# Mutating a minibinder against an antibiotic biosynthesis monooxygenase

The target was an antibiotic biosynthesis monooxygenase from Hyphomicrobiales, possibly a single domain of a larger protein. Its site centered on the helix bearing R95, A96, M98, L99 and E100, the loop at G102 and I103, and the strand from D104 to F107. V21, I25 and F61 lay alongside.

Target sequence: MPLKPTETKPADSLYRVDRFVVPEIAREAFLQRLAVIRDFLAKQSGCLFNRIAESHREDGFITIMTIVEWSDRAAMENARTRAKAFYAETGFDPRAFMLEHGIDPEFGLFVDIRPRSAR

The starting design, an 80-residue minibinder, met this surface with its second and third helices and its C-terminal tail.

Starting sequence: SLEEIAELLEELFREFRSSGGGSKSSKKTRRRLIALFGVLWRQFRKHADDSNDDSVRSLRSKFERFKKAMLKLMDEDDDQ

Predicted structure:
Amino acid sequence: MPLKPTETKPADSLYRVDRFVVPEIAREAFLQRLAVIRDFLAKQSGCLFNRIAESHREDGFITIMTIVEWSDRAAMENARTRAKAFYAETGFDPRAFMLEHGIDPEFGLFVDIRPRSAR
Amino acid sequence: SLEEIAELLEELFREFRSSGGGSKSSKKTRRRLIALFGVLWRQFRKHADDSNDDSVRSLRSKFERFKKAMLKLMDEDDDQ
């Protein structure tokens, strides 16, 4: 089986970093939704860090950033599957919600690239 | 008015589709179109709860159709 342990670096964290441009009138509704999702993700195995941050904009918008750190890809994928089931059970469609509220998302996935001692 | 909402929605969708859901235009343009959709949806909802006439029903159907089409044109890996 795995040649992978002899080829691998130590597992690196994955960061899901999402940015949302949100009309101010939609701020409270969106944050309430984000709080529910944040609480759900915090309970999932491998969730190491989970933050929601806000930055001011002009012209009646705000930017909200969410960042979630996962211990490895499997943890992130398992949590994604469970989140989709959670949304289905509660009748929530996040893409439709955002479009109906004029929220423009930009999704991102990053791998931690911190230098490590030679292995 | 509902007629004005319907006209703006048609123009919004035409522009959004021609830009490939934002992939062929600036992020600023995509942001503007998405925000406008939200404004139009909100204005429509103010009328929808108080009326049952055919024009409201027709526009609701158009909103649902355009929303579905816009979601298909947007990025698919953005699930939370």

All structures and outcomes here came from structure prediction, and none from measurement. Each round mutated the template, meaning the best design so far, and was compared with it.

## Round 1: K67R

K67R ranked far worse. On the binder's third helix, K67 had lain against target A96, L99 and E100, forming a salt bridge with E100. With arginine, the complex could not be modelled confidently. The charge was preserved, so the bulkier guanidinium group may have fitted poorly.

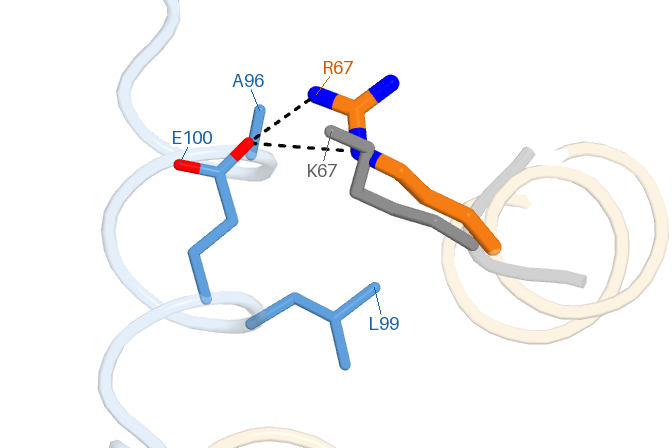
K67R beside target A96, L99 and E100, with the old side chain gray, the new one orange and target residues blue. Only one of the repeated predictions is pictured each time, with dashes for its possible hydrogen bonds; the text goes by what most predictions agree on, which may be fewer bonds.

## Round 2: D77I + Q80N

D77I + Q80N left the ranking about level, and the template was retained. In the binder's tail, D77 had only grazed target F107, and Q80 target R16. Neither replacement made a lasting contact, suggesting that these light touches mattered little.

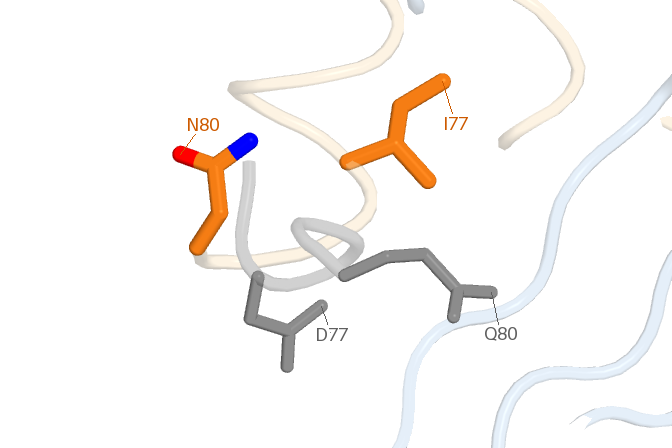
Q80N and D77I, with the old binder overlaid on the new pose and no target residue near enough to draw.

## Round 3: F37P + L71M

The calculation strongly disfavored F37P + L71M. Binder F37 had covered target L99 and E100, while L71 rested on R95, A96 and L99. No reliable pose remained. Proline removes an aromatic surface and tends to disrupt a helix, making it a plausible culprit, though the mutations were not separated.

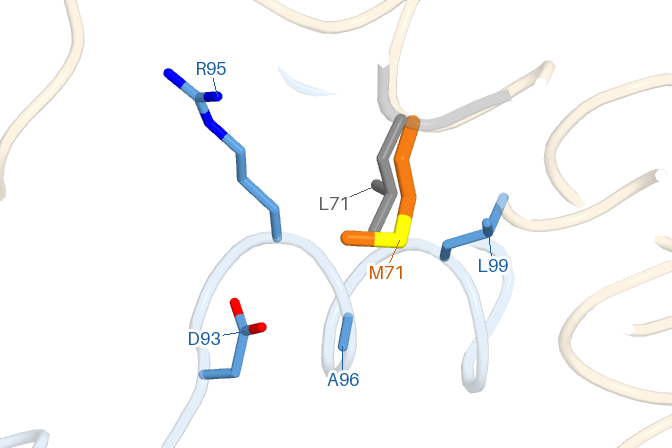
L71M with target D93, R95, A96 and L99.

## Round 4: I34S

I34S ranked far below the template. From the second helix, I34 had nestled against target L99, G102, I103 and D104. With serine, the binder's placement became uncertain. A small polar side chain probably could not cover this largely nonpolar patch.

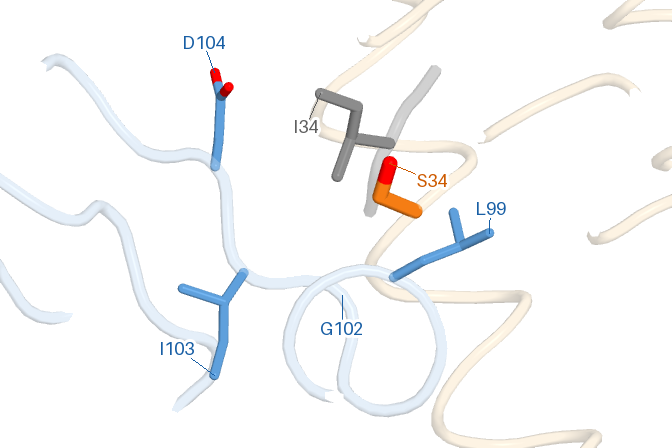
I34S with target L99, G102, I103 and D104.

## Round 5: M74H + Q80H

M74H + Q80H was heavily disfavored. Binder M74, on the third helix, had just brushed target R95, as Q80 had R16. Such faint contacts did not explain why the pair left no trustworthy pose.

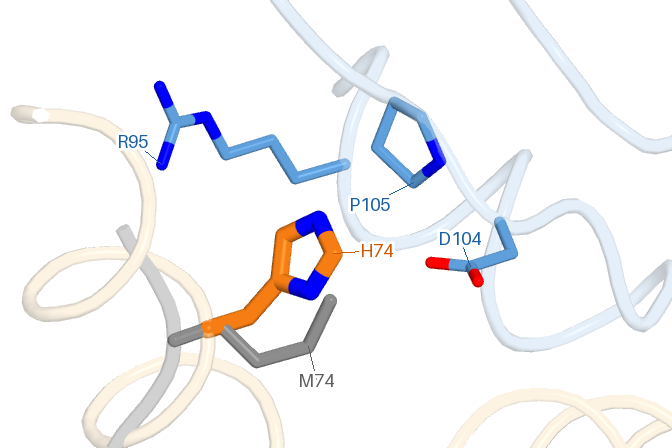
M74H with target R95, D104 and P105.

## Round 6: I34M + R42G

I34M + R42G also ranked far worse, with no dependable model of the complex. Methionine put a longer, flexible chain on the patch by target L99, while glycine removed the side chain that had leaned on target I25. Either could have been responsible.

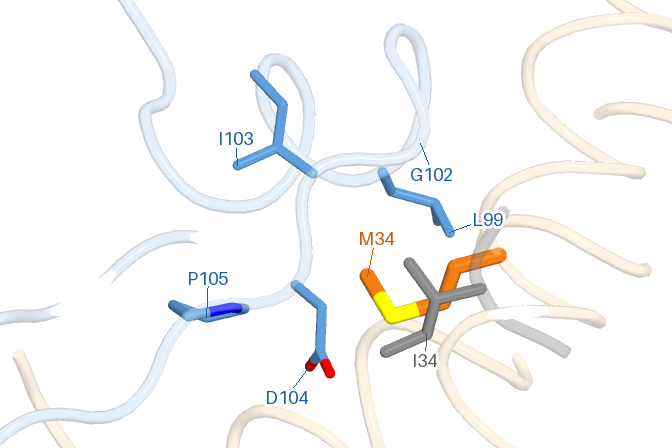
I34M with target L99, G102, I103, D104 and P105.

## Round 7: I34V + D79N

I34V + D79N ranked about the same and was not adopted. Binder V34 kept isoleucine's contacts with target L99, G102, I103 and D104, while N79 gave up a marginal touch on target R80. Valine, like isoleucine, is nonpolar and branched near the backbone, which may be what this patch required.

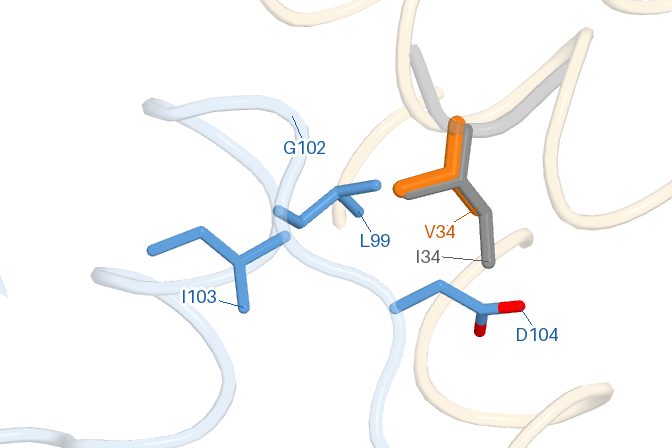
I34V with target L99, G102, I103 and D104.

## Round 8: K27R + D50A

K27R + D50A ranked better and became the template. On the second helix, K27 had formed a salt bridge with target E106. R27 instead paired with D104 and hydrogen-bonded to the backbone of P105, a double role suited to arginine's several donors. Meanwhile, binder R30 lost its salt bridge to D104, and binder D78 its bridge to R95.

Position 50 had no stable target contact before or after. R27 was therefore the likelier source of the gain, although it was not tested alone.

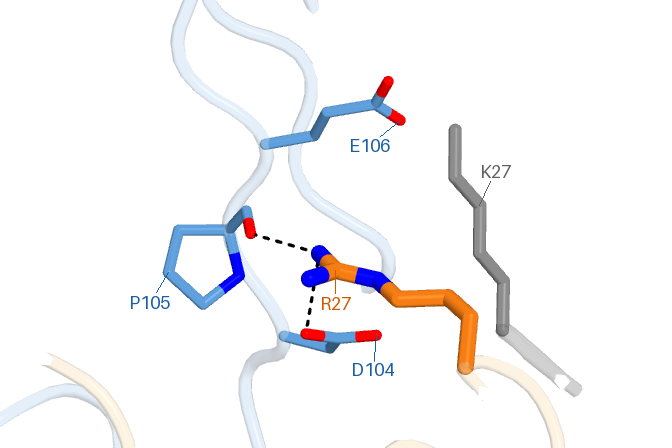
K27R with target D104, P105 and E106.

## Round 9: R45K

The calculation disfavored R45K. Neither residue at this second-helix position held a contact with the target, so the contacts offered no explanation.

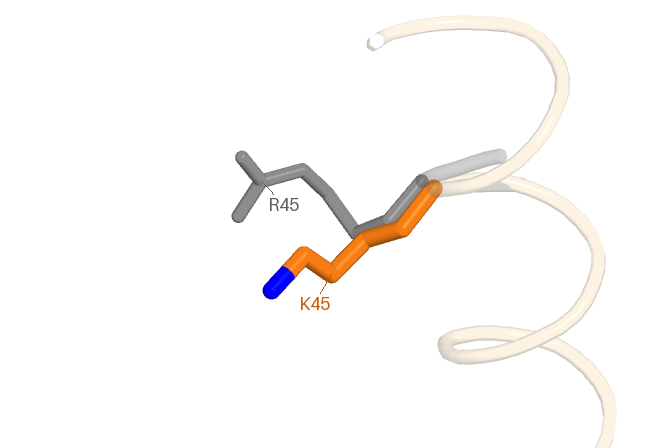
R45K, with no target residue within drawing range.

## Round 10: L71E

L71E ranked worse. Glutamate still lay against target R95 and L99, as leucine had, but brought a negative charge near target D93. That repulsion may have been the cost. Elsewhere, binder M74 gained contact with P105, and F37 lost contact with E100.

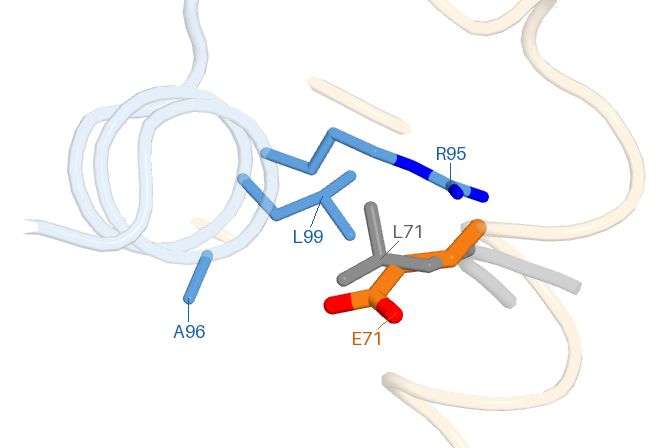
L71E with target R95, A96 and L99.

## Round 11: R42K + L71M

R42K + L71M fell far behind the template. Binder K42 scarcely reached target I25, where arginine had packed, and M71 touched R95 and A96 instead of R95 and L99. Gains elsewhere did not compensate: binder R27 met E106, M74 met L99, and D78 recovered its salt bridge to R95. The looser I25 contact or the shift at 71 could have caused the drop.

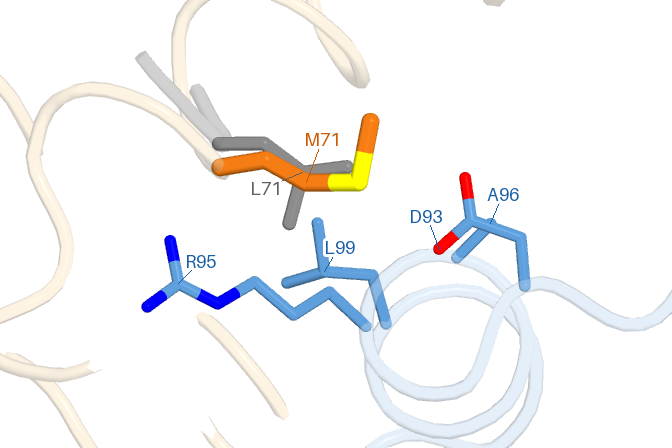
L71M with target D93, R95, A96 and L99.

## Round 12: K46G + L71A

K46G + L71A was favored by the calculation and carried forward. Position 46, on the second helix, had no persistent target contact with either residue. A71 kept leucine's contact with target R95 but no longer reached L99. Binder M74 now settled against R95 and M98, and R30 regained its salt bridge to D104, although F37 lost touch with E100.

A smaller residue at 71 may have let the third helix seat better, but a contribution from K46G could not be excluded.

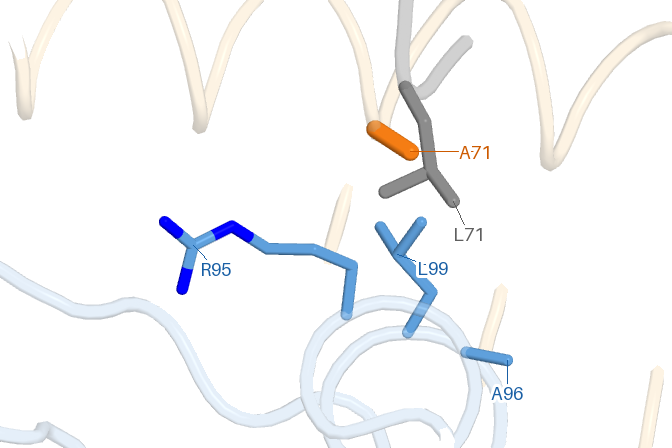
L71A with target R95, A96 and L99.

## Round 13: R42A + K67M

R42A + K67M ranked much worse. Alanine left target I25 behind. M67 stayed on L99 and E100 but lost lysine's contact with A96 and, being uncharged, its salt bridge to E100. Binder M74 also slipped from M98, and D78 lost salt bridges it had by then formed with target R16 and R80. Both mutations removed an interaction and a positive charge, so their costs could not be told apart.

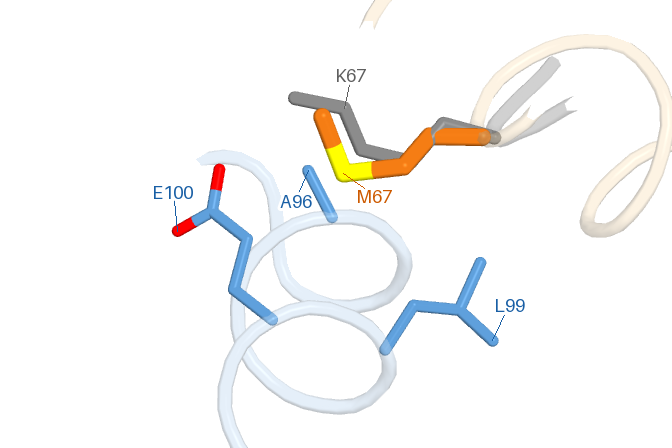
K67M with target A96, L99 and E100.

## Round 14: M70H

M70H was strongly disfavored. Binder M70 had packed from the third helix onto target L99, and with histidine no convincing pose emerged. A rigid, polar ring was probably a poor partner for that leucine.

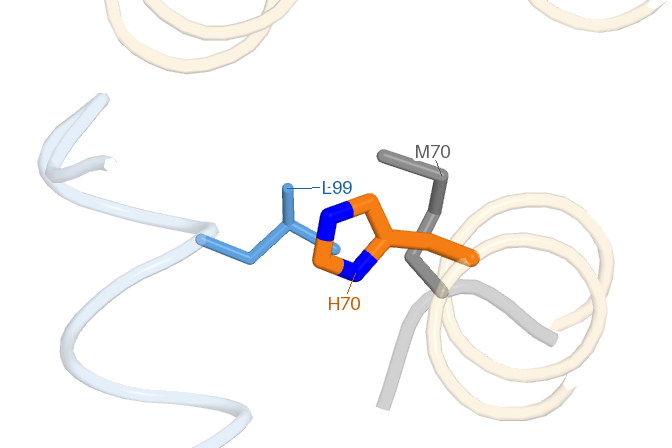
M70H with target L99.

## Round 15: R27K + A71Y

R27K + A71Y ranked far worse. Binder K27 returned to a salt bridge with target E106, giving up arginine's bonds to D104 and P105. Y71 touched R95, as alanine had, but M74 lost its contact there, and D78 lost its bridges to R16 and R80. The result fitted a preference for arginine at 27 and little bulk at 71, without isolating either.

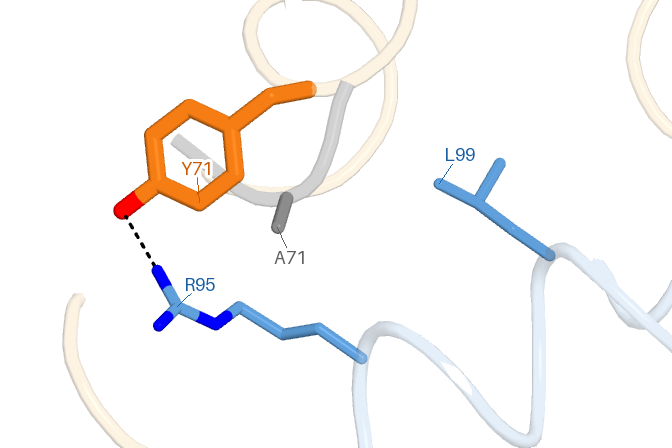
A71Y with target R95 and L99.

## Round 16: M74F

M74F ranked better and replaced the template. Binder F74 packed against target R95, M98, L99 and P105, the same residues that methionine had reached in the template. Its broad, rigid, nonpolar ring probably filled that hollow more snugly.

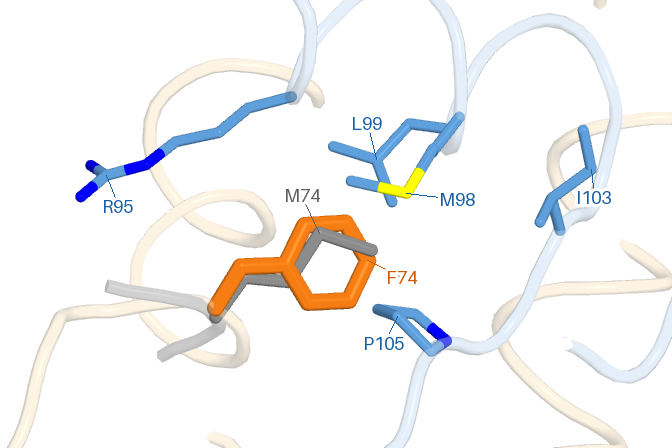
M74F with target R95, M98, L99, I103 and P105.

## The final design

The best design carried K27R + K46G + D50A + L71A + M74F. It ranked far better than the start, and its interface was predicted with confidence.

Final sequence: SLEEIAELLEELFREFRSSGGGSKSSRKTRRRLIALFGVLWRQFRGHADASNDDSVRSLRSKFERFKKAMAKLFDEDDDQ

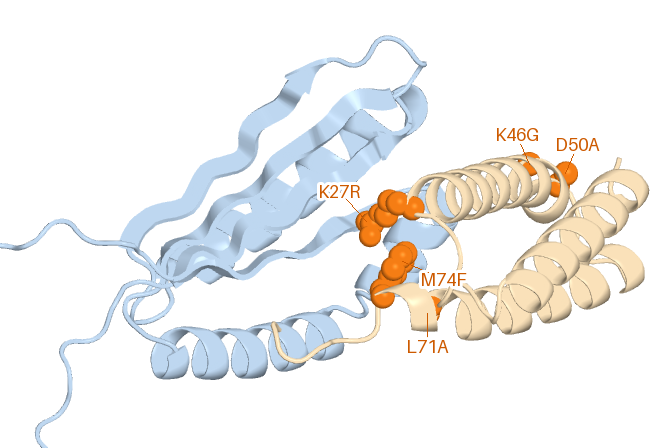
The final complex, with the target pale blue, the binder pale orange and side chains that differ from the start as orange spheres.

## What the predictions favored

The modelled interface centered on nonpolar packing around target L99, supplied by binder I34, F37, M70 and F74. The predictions favored a branched hydrophobic residue at 34, methionine over histidine at 70, and phenylalanine over methionine at 74. Alanine appeared to suit 71, though it was tested only alongside K46G.

Around this core, basic binder residues met the target's acids. R27 and R30 engaged D104 and the P105 backbone, and K67 paired with E100. At the edge, binder R42 rested on target I25, and every paired change that replaced it ranked far worse.

The predictions argued against serine at 34, histidine at 70 and a negative charge at 71. With less certainty, they also disfavored proline at 37 and large residues at 71. Even conservative swaps called for caution, since K67R and R45K each ranked worse on its own.